# Nanobody variants against a Rhodanobacteraceae protein

The target was growth arrest and DNA-damage-inducible protein-interacting protein 1 from Rhodanobacteraceae: MASRDWIDIESFEAINDTEQFDRPDIPRVEAVLSGAPERDWQQFFLVRARALEQSHPGLKMEILADRLGFHTRAAHAQETCLLVHEAVQGTNQDYAAQKAAEEKRIADRNQEVQELIAKMKDINADWPPARPAE

The starting nanobody (VHH): QWQLVESGGGLVQAGGSLRLSCTASGFTVSFYRMGWYRQTAGNEREWVAFIWQNGSTSYADSVKGRFTISRDNAKNTVYLQMNSLKPEDTAVYYCAASRRYKYSSAHWGQGTPVTVSS

Folding the sequences together gives this model.
């Protein structure tokens, strides 16, 4: 069963913007994603993307729908695509860790409720407490 | 200057179909990424479908197989054919235009309400 929580890059497409008057100085590439990422996934991605852009000015990564856009020149494209891949994979790990932690928190609370139910059963078995002698 | 005008919304029974239209003026739709978003009360707008400048399309998982986006360059119009409508498709639908390389900038239409009764 395919999980919406894990996003892969399926392919890359260079943007042909040669007829657009406001085109950027550095060309843009779109990574085609395996699906549209969930909102929380995108929040983890933004953190990683901003960190990467500090060391790689001009990368300008953005996600919309099932596409991830970024800038690169042909001479640097292989390295840039690998960096983008690493950011996506790191985001997958961050999001999976959040989901696992949330699942554990829910499971722990459900166990606490079951323990409380059992405790009330024990308390009720002896309720009310013995009265003092008259 | 730039205008996007949506039409085609309305009330429809579950299982029914509607076709939304978005006619642009002031710019040529094929130079931009065109798309549809929808919004329910108290929630943020969510994307529904996009048609990219090269004609390729993207769909939200909730509408894949039921909705089709298309473009008629001669009429400078984008369409959203909505089939097999469900009550959860009820929303105000917005047309948007943005540059492919600048996702964060969009021009919006006024919105066209769609209500799907169960």
């Amino acid at each position: 069963m395919a999980s919406r929580d894990w996003i892969d890059i399926e392919s890359f497409e260079a943007i042909n913007d040669t007829e657009q008057f406001d085109r950027p100085d550095i060309p843009r590439v779109e990574a085609v994603l395996s699906g549209a990422p969930e909102r929380d996934w995108q929040q983890f991605f933004l953190v990683r993307a901003r960190a990467l852009e500090q060391s790689h000015p001009g990368l300008k990564m953005e996600i919309l729908a099932d596409r991830l856009g970024f800038h690169t020149r042909a001479a640097h494209a292989q390295e840039t695509c690998l960096l983008v891949h690493e950011a996506v994979q790191g985001t997958n790990q961050d999001y999976a860790a959040q989901k696992a932690a949330e699942e554990k928190r829910i499971a722990d609370r459900n166990q606490e409720v079951q323990e409380l139910i059992a405790k009330m059963k024990d308390i009720n078995a002896d309720w009310p407490p013995a009265r003092p002698a008259e | 200057q730039w205008q996007l005008v949506e039409s085609g919304g309305g009330l429809v029974q579950a299982g029914g179909s509607l076709r939304l239209s978005c006619t642009a003026s002031g710019f040529t739709v094929s130079f931009y990424r065109m798309g549809w978003y929808r919004q329910t009360a108290g929630n943020e707008r969510e994307w529904v479908a996009f048609i990219w400048q090269n004609g390729s399309t993207s769909y939200a998982d909730s509408v894949k197989g039921r909705f089709t986006i298309s473009r008629d360059n001669a009429k400078n119009t984008v369409y959203l054919q909505m089939n097999s409508l469900k009550p959860e498709d009820t929303a105000v639908y917005y047309c948007a235009a943005s540059r492919r390389y600048k996702y964060s900038s969009a021009h919006w239409g006024q919105g066209t309400p769609v209500t799907v009764s169960s």

The site lay across target strands bearing acidic E13, E30 and E62, basic R28 and R67, and hydrophobic L64. Target loops added I15, Q20, D22, A65 and D66, and a helix supplied R39. Numbering is sequential along each chain, not by an antibody scheme.

All structures and verdicts on binding came from computed predictions, not measurements. Each candidate was made from, and compared with, the best design so far, called the incumbent. Changes always refer to the nanobody.

## 1. W52Y/R100G

W52 in CDR2 rested against target E30 and R67. R100 in CDR3 formed salt bridges with target E13 and E30 and touched I15, but sat near the like charge of R67. The candidate scored below the incumbent. It could not be placed reliably, and either smaller side chain may have been responsible.

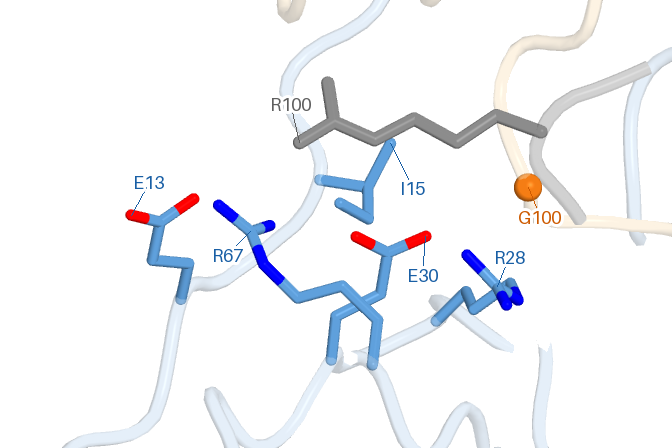
R100G beside target E13, I15, E30 and R67, with the old side chain gray, the new one orange and target residues blue. These views use one predicted model apiece and draw its polar contacts as dashes; a bond that most other predictions lack is treated as absent in the text.

## 2. N54D/R100K

N54 in CDR2 hydrogen-bonded to target E13, also a partner of the binder's R100. Changing both was predicted to impair binding. No dependable pose emerged, though an aspartate facing a glutamate would plausibly be repelled.

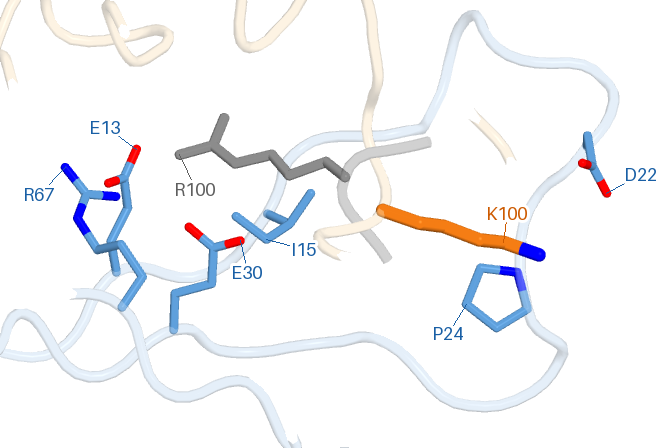
R100K near target E13, I15, E30 and R67.

## 3. Y103H

Y103 in CDR3 lay against target E62, I63, L64 and G69, hydrogen-bonding to E30 and, through its backbone, to E62. Histidine was predicted to be damaging. Its placement was uncertain, but the shorter, more polar ring probably could not span that patch.

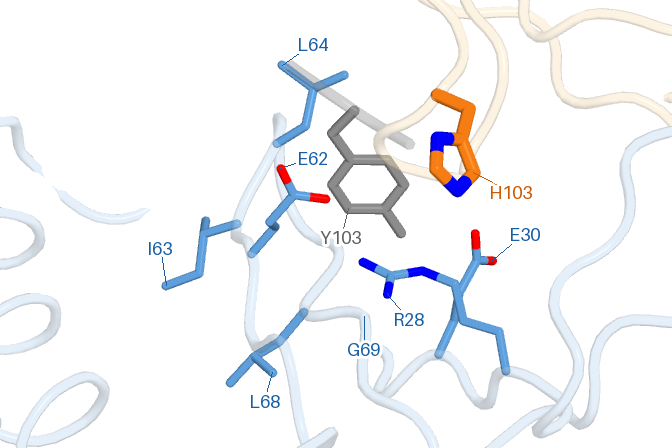
Y103H laid onto the earlier pose, among target E30, E62, I63 and L64.

## 4. N54S/Y101G

N54 bonded to target E13, while Y101 in CDR3 lay along target D22, R23, P24 and R28, with hydrogen bonds to D22 and R28. This pair scored below the incumbent and gave no reliable pose. Losing the ring and loosening the loop was a likely cost, although the serine's effect was not separated.

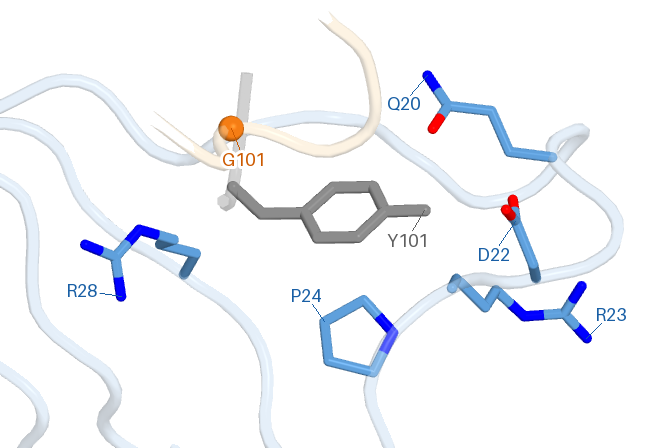
Y101G beside target D22, R23, P24 and R28.

## 5. W52F/Y103I

Both original aromatics reached target E30, with W52 also meeting target R67 and Y103 covering target E62 to L64. The prediction was for impaired binding. No trustworthy geometry was available to explain it, though both replacements gave up bulk and a hydrogen-bonding group.

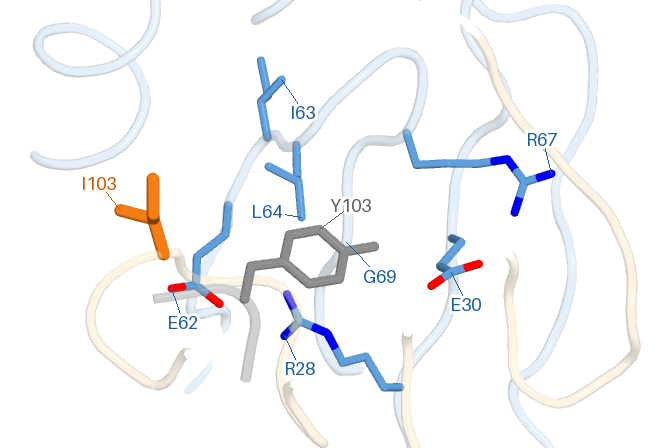
Y103I laid onto the earlier pose, near target E30, E62, L64 and G69.

## 6. W52Y/R100M

W52 leaned on target E30 and R67, and R100 paired with target E13 and E30 beside I15. These changes were predicted to be advantageous, and the candidate became the incumbent.

Y52 kept the contact with target R67, and M100 the one with target I15. Binder F31, Y32 and Q53 gained contacts with target E19, Q20 and N16, respectively, while binder W47 lost target A36 and S104 lost a bond to target E62. Since candidate 1 also carried Y52, methionine was evidently preferable to glycine. It may have suited the nonpolar target I15 without bringing a positive charge near R67.

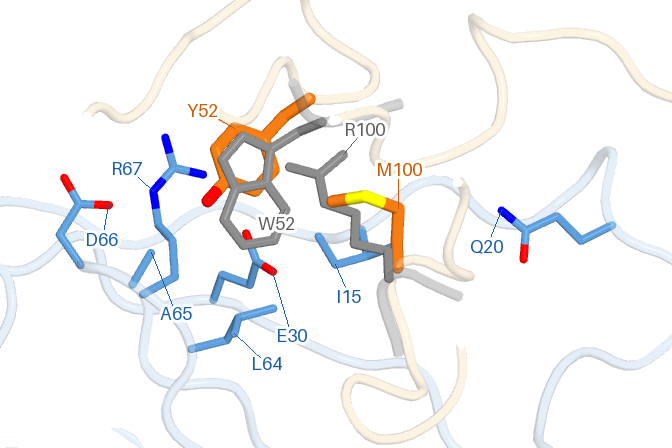
W52Y/R100M with target I15, E30 and R67.

## 7. M100R/A106L

M100 touched target I15, whereas A106 in CDR3 had no steady partner. The candidate scored below the incumbent, and its pose was unresolved. Arginine may have renewed the repulsion from target R67, but this comparison could not exclude the leucine.

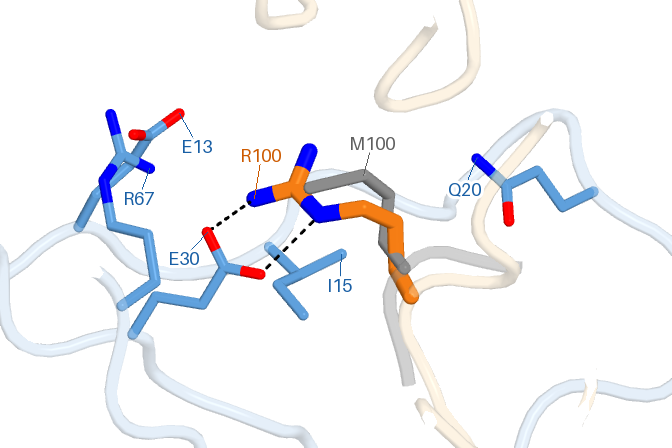
M100R near target E13, I15, E30 and R67.

## 8. Y52W/A106L

Y52 rested on target R67, and A106 made no lasting contact. The pair was predicted to be tolerated, scoring about level with the incumbent, and was not carried forward.

W52 spread over target L64, A65 and R67, while L106 found no steady partner. Added packing elsewhere, on target Q20 and A36, may have been offset by lost hydrogen bonds to Q20 and N16.

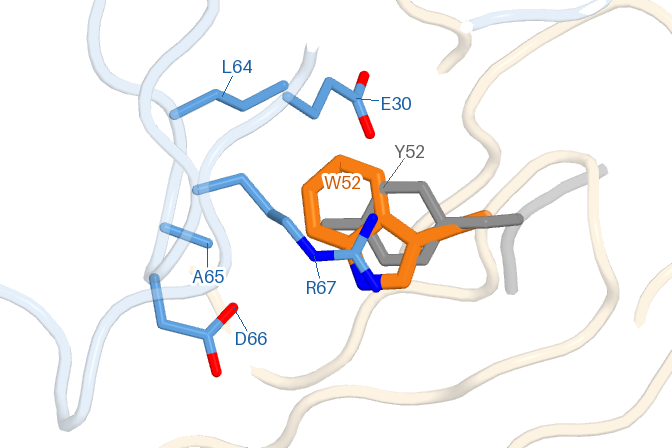
Y52W beside target L64, A65 and R67.

## 9. F50N/S58T

In CDR2, F50 covered target L64 and A65, and S58 hydrogen-bonded to target D66. This candidate scored far below the incumbent and had no credible pose. A polar amide would be a poor cover for that hydrophobic patch, and threonine's extra methyl might also have disturbed the bond.

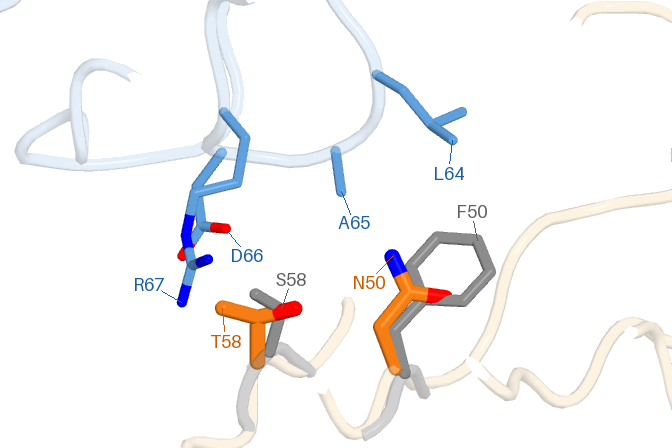
F50N/S58T laid onto the earlier pose, with target L64, A65 and D66.

## 10. F50Y/S56K

F50 sat on target L64 and A65, while S56 in CDR2 hydrogen-bonded to target R67. Their replacement was predicted to be severely damaging. The complex could not be modelled with confidence. Lysine may have repelled target R67, the tyrosine hydroxyl may have fitted poorly against nonpolar surface, or both.

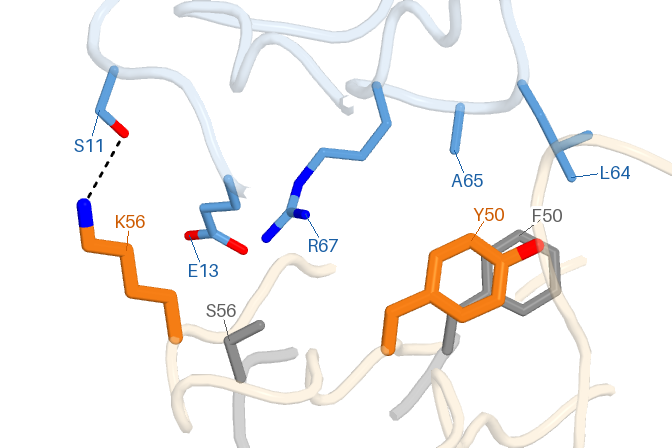
F50Y/S56K near target E13, L64, A65 and R67.

## 11. Y52A/S58F

Y52 lay against target R67, and S58 bonded to target D66. The changes were predicted to impair binding greatly, and left the pose uncertain. Alanine removed an aromatic surface, while phenylalanine put bulk where a small hydrogen-bond donor had been. Either could have accounted for the drop.

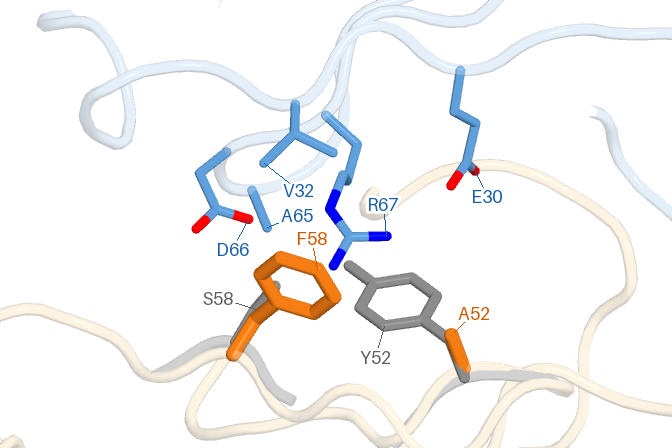
Y52A/S58F laid onto the earlier pose, beside target A65, D66 and R67.

## 12. R33H

In the incumbent, R33 of CDR1 formed a salt bridge with target E30 and touched L64. Histidine was predicted to improve binding and was carried forward.

H33 hydrogen-bonded to target E30 and packed against both E30 and L64. Framework E44 and W47 regained target R39 and A36, and Y52 gained a bond to target D66. Binder F50 lost target A65, and Y101 and Y103 lost bonds to the target backbone. The compact ring may have let the nanobody seat better while retaining a polar contact.

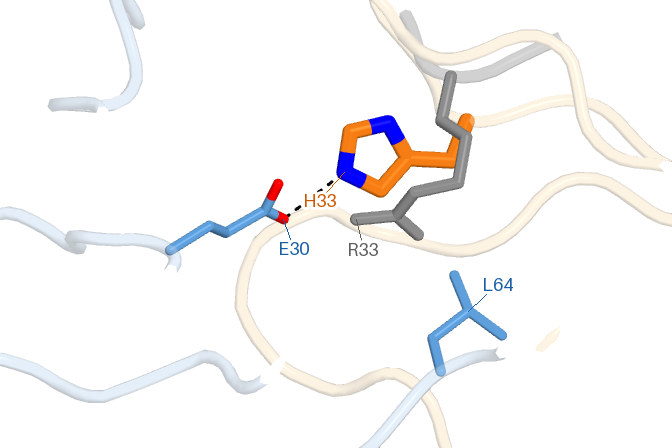
R33H with target E30 and L64.

## 13. Y101L/K102S

By this stage Y101 hydrogen-bonded to target D17 and lay against D17, R23, P24 and R28. Its neighbour K102 only grazed target E62. The candidate scored far below the incumbent, with no reliable placement. Loss of the well-connected tyrosine seemed the likelier cause, though neither change was tested alone.

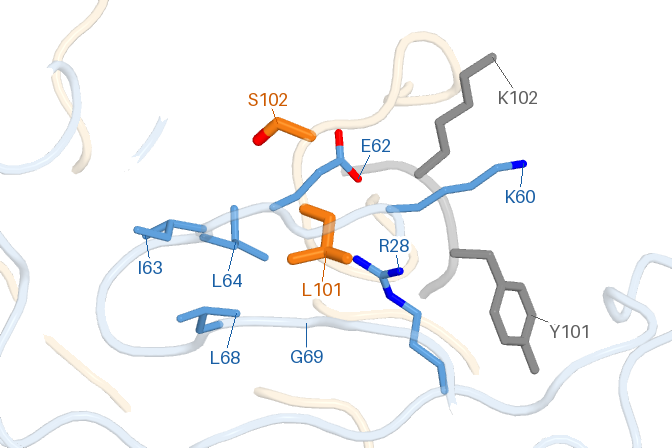
Y101L/K102S laid onto the earlier pose, near target R28, E62 and I63.

## 14. M100G

M100 met target I15 through its side chain and target R28 through its backbone. Glycine was predicted to be damaging. The backbone hydrogen bond survived but the packing disappeared, suggesting that the side chain contributed hydrophobic contact or restrained the loop.

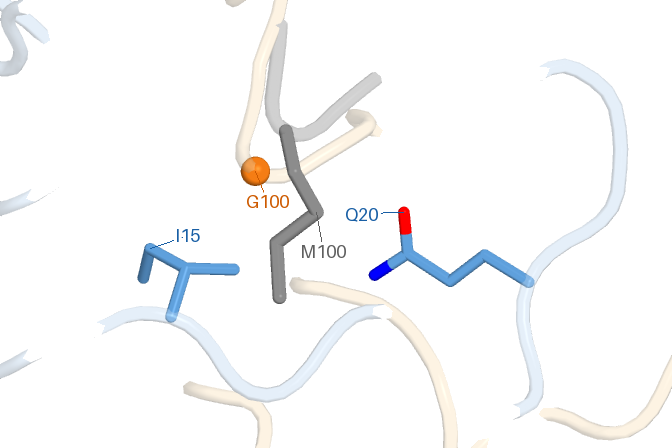
M100G beside target I15 and Q20.

## 15. Y52W/A106L

Y52 now bonded to target D66 and rested on R67, while A106 still lacked a steady partner. The candidate scored above the incumbent and replaced it.

The pose shifted, with W52 covering target L64, A65 and R67, and L106 reaching target L64. Binder F50 regained target A65, S58 and R99 gained bonds to target R67 and Q20, and H33 lost its contacts. The same pair had been neutral in candidate 8, so its benefit depended on R33H. Perhaps the smaller histidine left room around target L64.

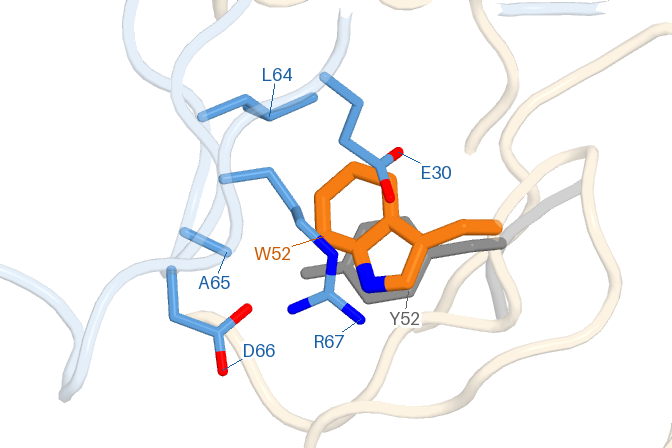
Y52W among target L64, A65, D66 and R67.

## The best design

Candidate 15 was the best overall and scored far above the start, with a moderately confident predicted interface. Position 52 had returned to tryptophan, leaving R33H/R100M/A106L as the net changes.

Its sequence: QWQLVESGGGLVQAGGSLRLSCTASGFTVSFYHMGWYRQTAGNEREWVAFIWQNGSTSYADSVKGRFTISRDNAKNTVYLQMNSLKPEDTAVYYCAASRMYKYSSLHWGQGTPVTVSS

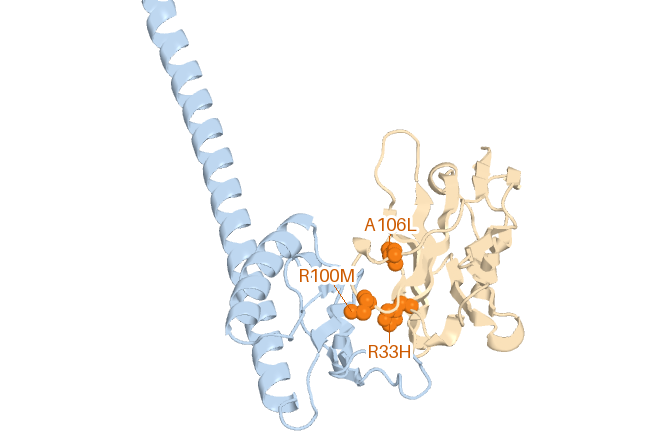
The whole final complex, with the target pale blue, the binder pale orange and side chains differing from the start as orange spheres.

## What the predictions favored

The predictions favored hydrophobic cover over target L64 and A65, supplied by binder W47, F50, W52 and L106. Around it, small polar binder residues N54, S56 and S58 bonded to target E13, R67 and D66, while binder E44 and R99 formed salt bridges with target R39 and D22.

Histidine was preferred to arginine at binder position 33, and methionine to glycine at 100, although neither kept a steady contact in the final pose. Tyrosine was favored at 103 and probably at 101, but their roles depended on the pose: Y101 ended against target E30, E62 and G69, where Y103 had begun.

The changes to avoid, on these predictions, were stripping aromatic rings from the interface, making position 50 more polar, enlarging S58, and placing like charges near target E13 or R67. Most of these cautions rested on paired changes, so each alone remained an inference.